The target was an abasic site processing protein from Betaproteobacteria, or possibly one domain of it. Its binding site consisted of largely hydrophobic strands, their neighboring loops and a helical patch.

Target sequence: MSALWFTTPWAREATFGRKTYNARVETVAKKPSYKHAWTKRHYALALAEAFYEPCYETGKAVRTAIKQVNHEPMALASIWDTWTEPNTGELIVSFSMLTIDAGNHPVMKRIHKPEDEKRTVVPLRPELFDAWLNAIPDEALARLQLDSIPELVLT

The starting design was a 92-residue minibinder: QDDDDDDFGRPRSTDRDEIFREARRLLRELLEDDDDAEVVARFALAFDPDTNELFLFVVFNPGKGNHPRRRTTVLKLARIFRRLLELWRRLQ

The two are predicted to dock like this:
Amino acid sequence: MSALWFTTPWAREATFGRKTYNARVETVAKKPSYKHAWTKRHYALALAEAFYEPCYETGKAVRTAIKQVNHEPMALASIWDTWTEPNTGELIVSFSMLTIDAGNHPVMKRIHKPEDEKRTVVPLRPELFDAWLNAIPDEALARLQLDSIPELVLT
Amino acid sequence: QDDDDDDFGRPRSTDRDEIFREARRLLRELLEDDDDAEVVARFALAFDPDTNELFLFVVFNPGKGNHPRRRTTVLKLARIFRRLLELWRRLQ
Repeated sequence: MSALWFTTPWAREATFGRKTYNARVETVAKKPSYKHAWTKRHYALALAEAFYEPCYETGKAVRTAIKQVNHEPMALASIWDTWTEPNTGELIVSFSMLTIDAGNHPVMKRIHKPEDEKRTVVPLRPELFDAWLNAIPDEALARLQLDSIPELVLT
Repeated sequence: QDDDDDDFGRPRSTDRDEIFREARRLLRELLEDDDDAEVVARFALAFDPDTNELFLFVVFNPGKGNHPRRRTTVLKLARIFRRLLELWRRLQ
């Protein structure tokens, strides 16, 4: 994956370590990979046109795009972290999208096999952006719920 | 800032570099022209060539107190992101 990293007042390029979808809210504060970002309030938004999941309604996996009904880019609740490569001084950046249980989401419960765990990334309604970006950990947890998600459609 | 009125239908082999150049221009302009520049600490435009997905990650400074302009800035970034998605599709 290639990335440009911008900081104020200057834009800088940085090595983008990896994008992940697997920061589970239930364990994020405890997992070594995520606990530093979570406790330091490294909360971010990832703008994306869609996210993709296998839909099994036909009996076979069909890669399905999920979008907002209003066609605007989604803002996915995320965490970020950095480290500096000790030998080179290179800045390495990672982002992880947070996931929650989707078993009760009217659209997302249709995704994955019936016997599989249902998970979803967390697009946020715009009225929650400030609350998320300014959160302390307990406030961040409160925003990572199914009713924080705008209306979605399968396409 | 360099004004680029040229057609964005350039060859595929430079497509990623063109997206990143345009992103650098638009995002720098936002940060320099917007009194909210202090609210945005960092962002990263990331491209995954395996999935053909483009993402714009937005990081704000951990604010002291409430910063109601963060929503407005995110919406401005969403408009920039849509323009980048449109350019990306034309370059495909």

The binder's first strand paired backbone to backbone with target S2, L4 and F6, and its second with target L45 and L47. Its first helix lay against the target's N-terminal segment, while its third stretched from target L133 and N134 to target E49. All structures and binding effects described here were computed, not measured.

Trial 1 made the mutation F47D in the first strand, where the phenylalanine formed a backbone hydrogen bond with target S2. Predicted affinity was about the same, and the starting sequence remained the working design. Aspartate kept the bond, and binder V59 gained contact with target W5. A main-chain interaction probably had little need of the ring.

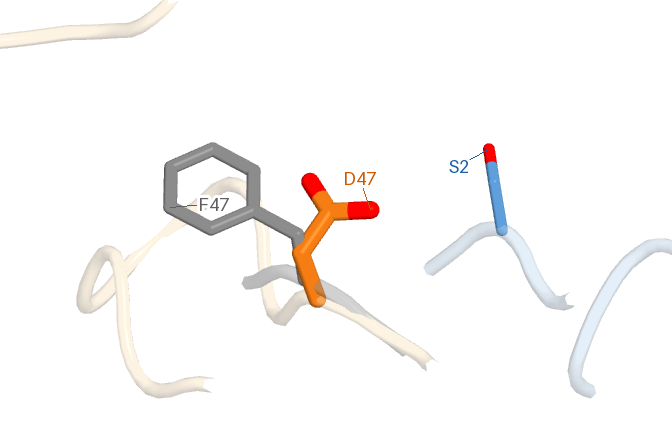
F47D beside target S2, with the old side chain in gray, the new one in orange and the target in blue. These views use one predicted model apiece and draw its polar contacts as dashes; some don't hold up in repeat predictions, and the text doesn't count them.

Trial 2 introduced R70K in the third helix. The arginine rested against target L133 and N134, hydrogen bonding to N134 and to the backbone of L133. The variant came out ahead in the prediction and became the working design. Lysine still touched both residues and bonded to N134, but the bond to L133 gave way to one from its own backbone to target D130. Elsewhere, binder L31 lost contact with target T8. The slimmer side chain, still positively charged, may have let the helix settle better on this patch.

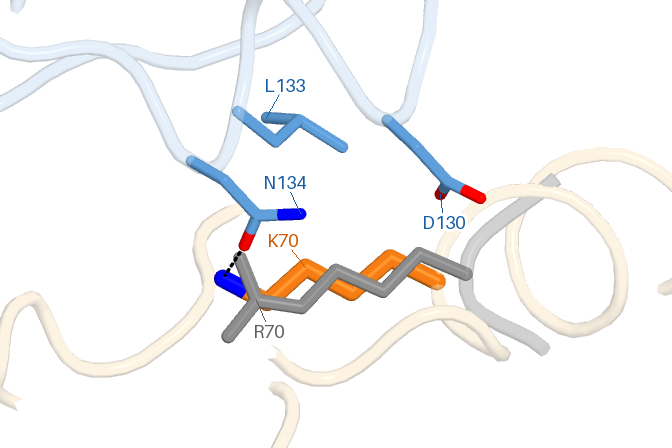
R70K with target D130, L133 and N134.

Trial 3 tested F8A in the binder's N-terminal loop, where the phenylalanine had no lasting contact with the target. Predicted affinity hardly moved, and the mutation was not kept. Alanine made no contact either, suggesting that the ring had contributed little to the interface.

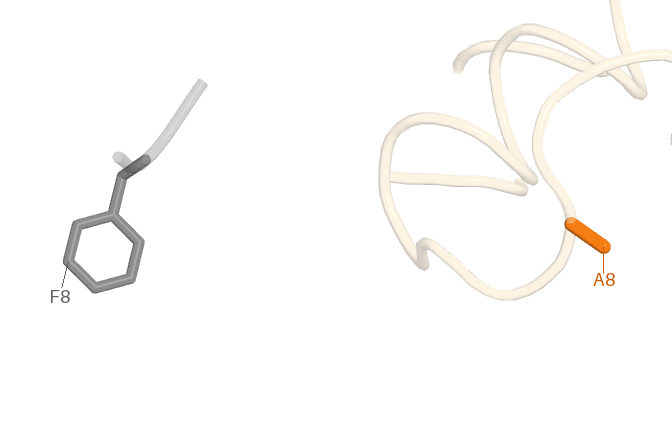
F8A, with the old binder overlaid on the new pose and no target residue near enough to draw.

Trial 4 placed D7F in the same loop, replacing an aspartate that did not engage the target. The variant came out roughly level in the prediction and was set aside. The phenylalanine found no stable partner, so its added hydrophobic surface apparently went unused.

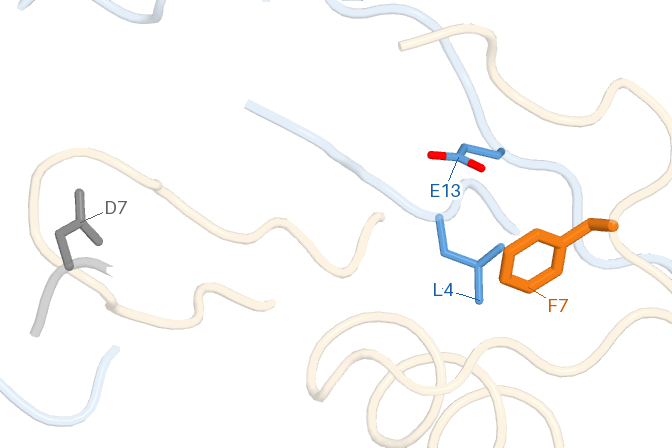
D7F with target L4 and E13, the old binder overlaid on the new pose.

Trial 5 made G63S in the loop after the second strand, at a glycine with no regular target contact. Predicted affinity was essentially unchanged, and glycine stayed. Serine also remained out of contact, and the loop seemed to have room for a small side chain.

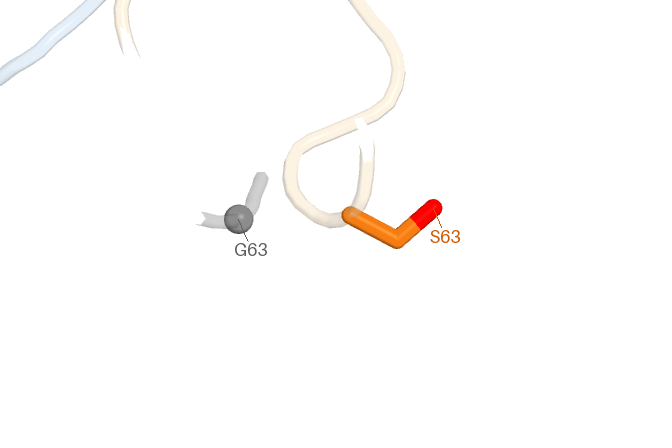
G63S, with no target residue close enough to show.

Trial 6 introduced R71P in the third helix. The arginine lay against target P126 and F129, and its backbone hydrogen bonded to target D130. Predicted affinity decreased sharply, and the mutation was discarded. Proline only grazed D130, while neighboring binder K70 lost its bonds to target D130 and N134 and its contact with L133. Proline lacks both arginine's reach and a backbone amide hydrogen, and it probably distorted this part of the helix enough to dislodge both residues.

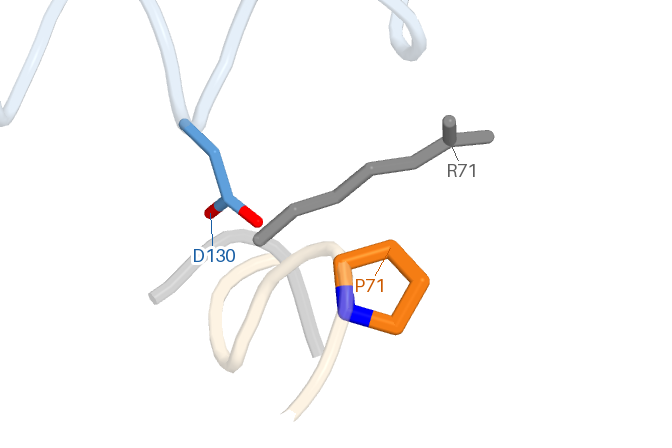
R71P with target D130, the old binder superimposed on the new pose.

Trial 7 tested R16T in the first helix, where the arginine of the working design only brushed target S2. The prediction showed little difference, so arginine was retained. Threonine had no persistent contact, which suggested that the marginal touch was dispensable.

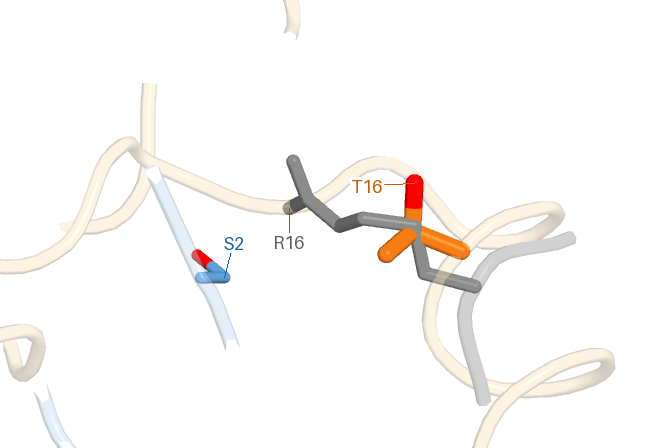
R16T beside target S2.

Trial 8 made F55T in the second strand, replacing a ring that sat against target A48 and M97. Predicted affinity increased, and F55T joined R70K in the working design. Threonine only lightly touched target K19, A46 and L47, but other contacts shifted. Binder F57 reached target K19, binder F60 reached target L45, and binder L31 regained target T8, although binder V58 no longer leaned on target L47. Threonine is beta-branched and well suited to strands, and its smaller size may have let the surrounding residues seat better. The benefit thus seemed to lie mostly beyond the mutated residue.

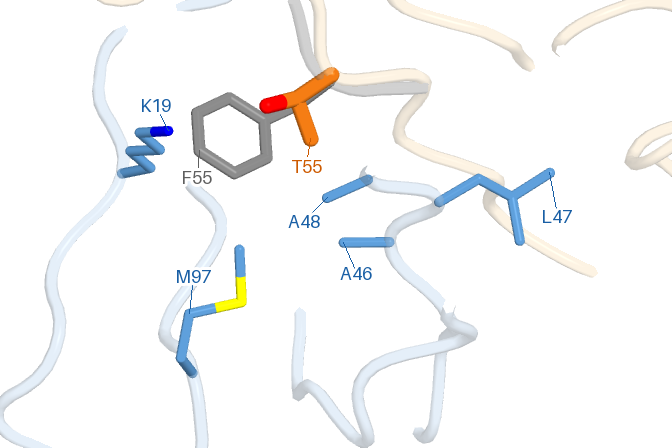
F55T among target K19, A46, L47, A48 and M97.

Trial 9 applied D7F to the updated working design, in which the loop aspartate still had no stable target contact. The variant came out far behind in the prediction and was dropped. Phenylalanine again found no partner. Contacts were lost between binder A46 and target M1 and between binder F60 and target L45, while binder A44 and V58 gained target F95 and L47, respectively. These exchanges did not clearly explain so large a loss. Since D7F had been neutral in trial 4, its effect may have depended on the sequence background.

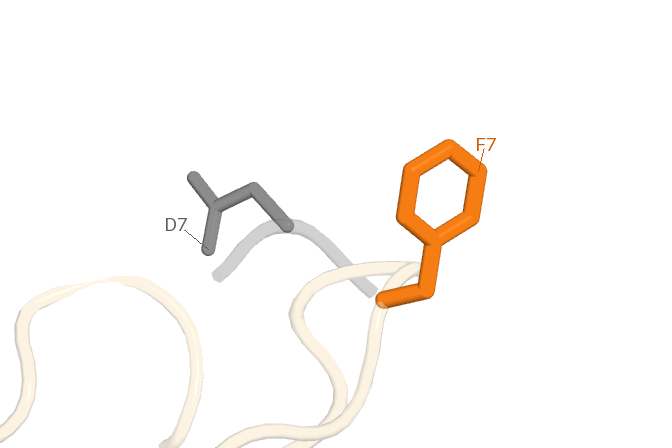
D7F, with the old binder overlaid on the new pose and no target residue within drawing range.

Trial 10 introduced D48E in the first strand. The aspartate had formed a salt bridge with target K19 at the start, but held no consistent contact in the working design. Predicted affinity stayed about level, and the mutation was not adopted. The longer glutamate restored the bridge, and binder R42 gained contact with target A14. The attraction may have been offset by the cost of stripping water from the charges and ordering a flexible side chain.

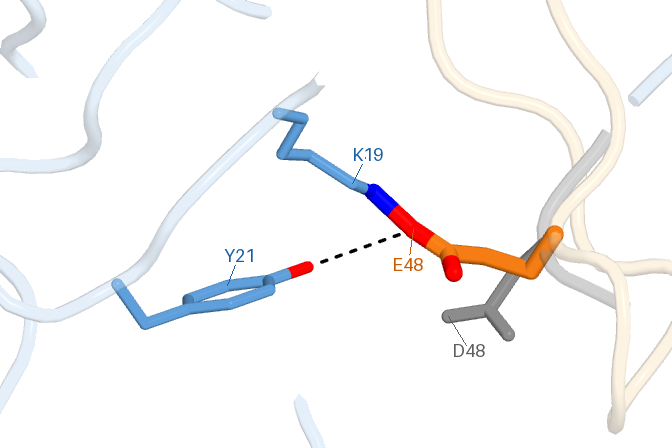
D48E with target K19 and Y21.

Trial 11 tested D6F, at another aspartate of the binder's N-terminal loop that lacked a target partner. Predicted affinity decreased greatly, and aspartate was kept. The new ring made no lasting contact. Binder F57 lost target K19 and binder F60 lost target L45, while binder A44 gained target F95. A hydrophobic residue in this acidic stretch may have disturbed the binder indirectly, but the contacts left the size of the effect unexplained.

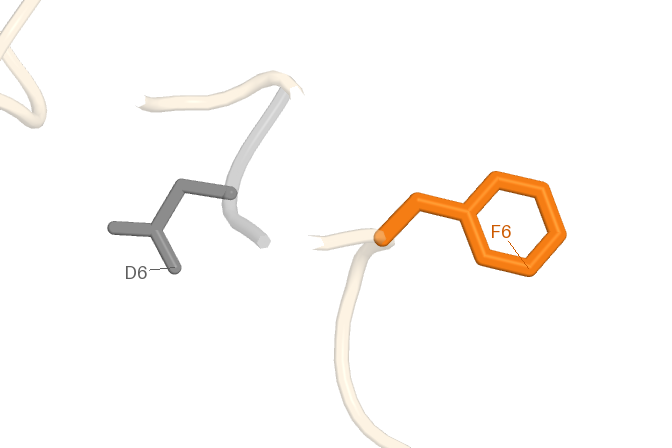
D6F, with the old binder superimposed on the new pose and no target residue near enough to show.

Trial 12 made F60L in the second strand, where the ring nestled against target A44, L45 and L133. This variant came out well behind the working design in the prediction, a large loss, and was rejected. Leucine kept only a glancing contact with L133, although binder A44 gained target F95. Hydrophobicity alone was apparently insufficient, as the broad ring could span the target's strand and helix and leucine could not.

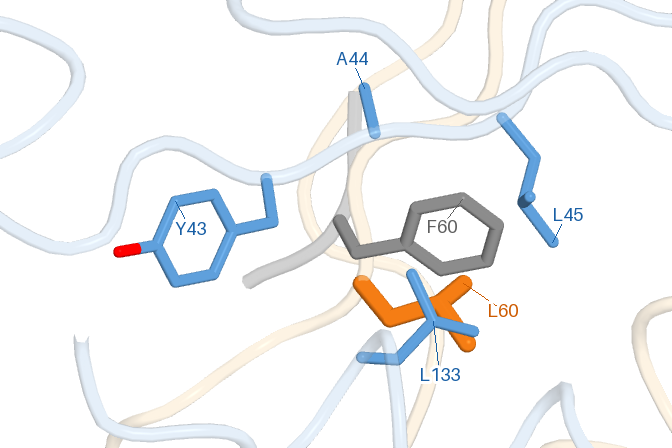
F60L with target Y43, A44, L45 and L133.

Trial 13 introduced R42G in the first strand. The arginine ran along target W5, T7 and A11 and hydrogen bonded to the backbone of target R12. Predicted affinity changed little, and the working design stood. Glycine merely skimmed W5 and T7, and binder F20, A44 and F57 lost contact with target L4, W5 and K19, respectively. For all its reach, the arginine seemed to supply little net benefit.

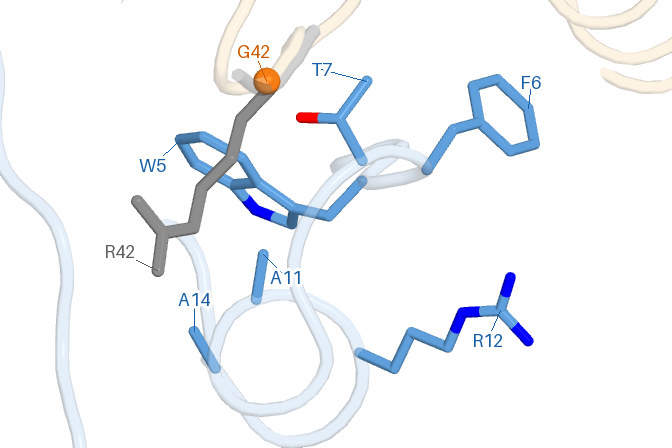
R42G with target W5, F6, T7, A11, R12 and A14.

Trial 14 tested F20I in the first helix, where the ring touched target A3 and L4. The variant came out neither ahead nor behind in the prediction and was not carried forward. Isoleucine made no sustained contact, binder R24 lost target L4, and binder F57 exchanged target K19 for M1. This part of the helix was probably a minor support for the interface.

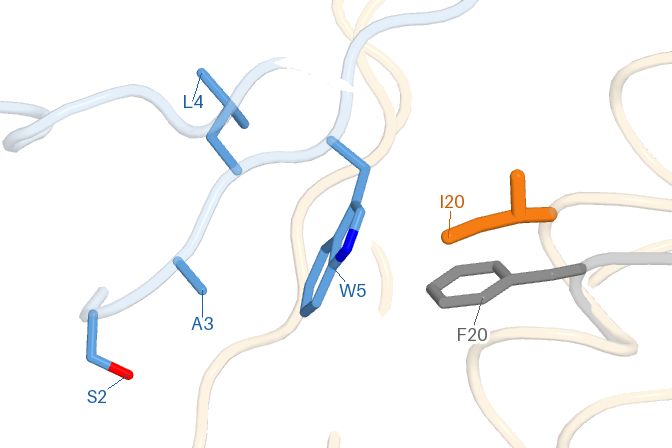
F20I beside target S2, A3, L4 and W5.

Trial 15 made F43H in the first strand, at a phenylalanine that both pressed against target F6 and shared a backbone hydrogen bond with it. Predicted affinity decreased, so phenylalanine stayed. Histidine still touched F6 but lost the backbone bond, while binder R16 gained a hydrogen bond to target S2. The smaller, more polar ring was likely a poorer match for its hydrophobic neighbor and may have loosened the strand pairing.

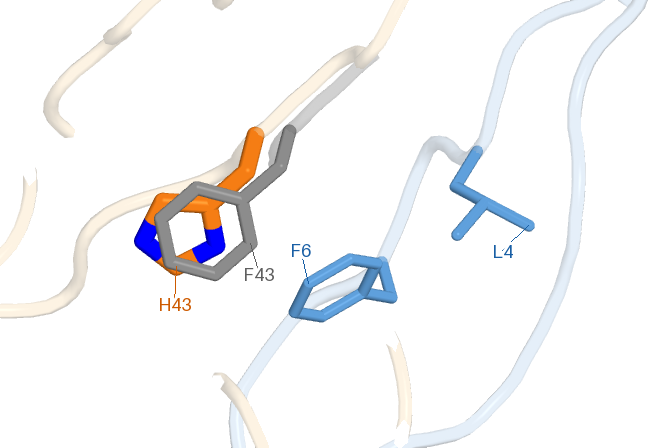
F43H with target L4 and F6.

Trial 16 introduced E53D in the second strand, where the glutamate lay against target Y52. Predicted affinity was much as before, and the mutation was left out. Aspartate kept that contact and added a hydrogen bond to Y52, while binder F57 lost target K19. The new bond may simply have replaced bonds to water.

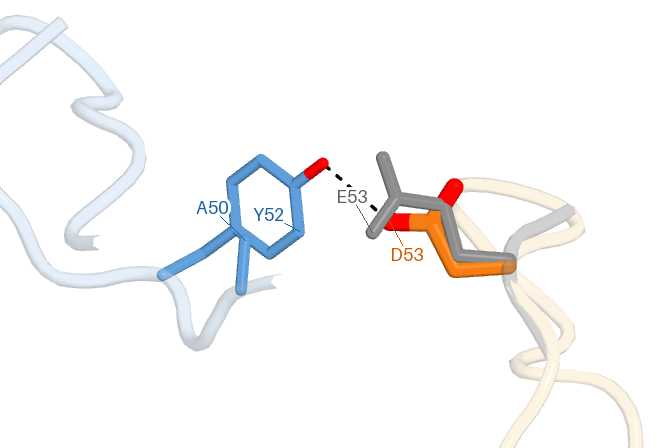
E53D beside target A50 and Y52.

Trial 17 tested R42A, removing the first-strand arginine that contacted target W5, T7, A11 and the backbone of R12. The two designs came out about even in the prediction, and arginine remained. Alanine kept contact with W5 and T7, binder F57 traded target K19 for T20, and binder P62 reached target W80. Together with R42G, this suggested that the position did not require a long or charged side chain.

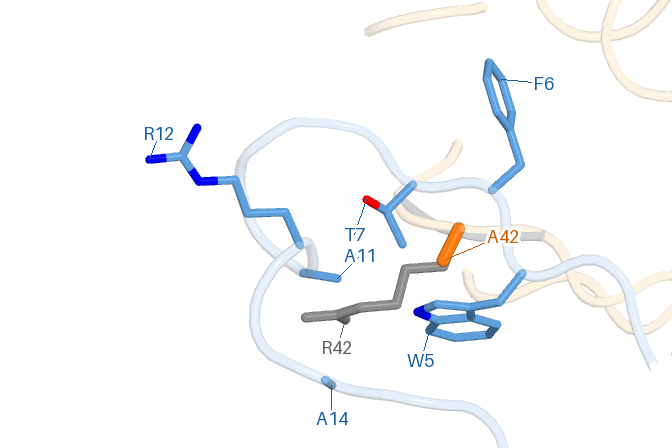
R42A with target W5, F6, T7, A11, R12 and A14.

The best design overall carried R70K and F55T. It came out far ahead of the starting design in the prediction, and its interface was modelled with confidence.

Final sequence: QDDDDDDFGRPRSTDRDEIFREARRLLRELLEDDDDAEVVARFALAFDPDTNELTLFVVFNPGKGNHPRKRTTVLKLARIFRRLLELWRRLQ

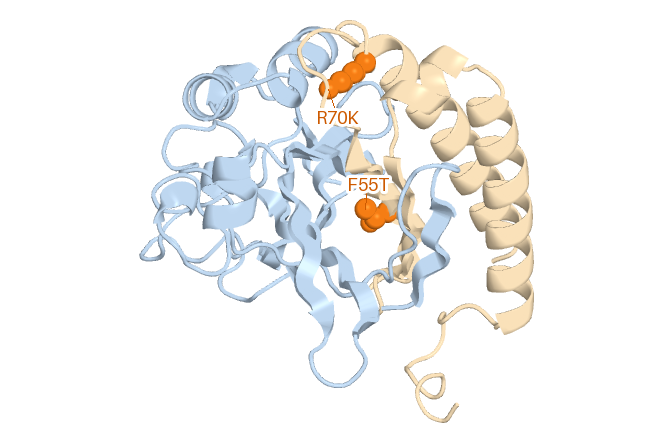
The whole final complex, with the target in pale blue, the binder in pale orange and the side chains changed by F55T and R70K as orange spheres.

Against this target, the predictions favored a binder that paired two strands with the target's backbone and reinforced them with well-placed aromatic rings. Phenylalanine was preferred to histidine at binder position 43, against target F6, and strongly preferred to leucine at 60, against target A44, L45 and L133. At binder position 55, however, the smaller threonine was preferred to phenylalanine. In the third helix, the predictions favored lysine at 70 and arginine at 71, facing the target patch from P126 to N134. Binder F57, V59, V74 and F81 provided further hydrophobic contact, and binder R82 and R89 formed salt bridges with target E72 and E49, though none of these was tested by mutation.

Binder positions 8, 16, 20, 42, 47 and 63 tolerated the substitutions tried, and new polar bonds at 48 and 53 brought no clear predicted gain. The changes to avoid, according to the predictions, were proline at 71, a smaller aliphatic residue at 60, a polar ring at 43 and, at least once T55 was present, phenylalanine in place of binder D6 or D7.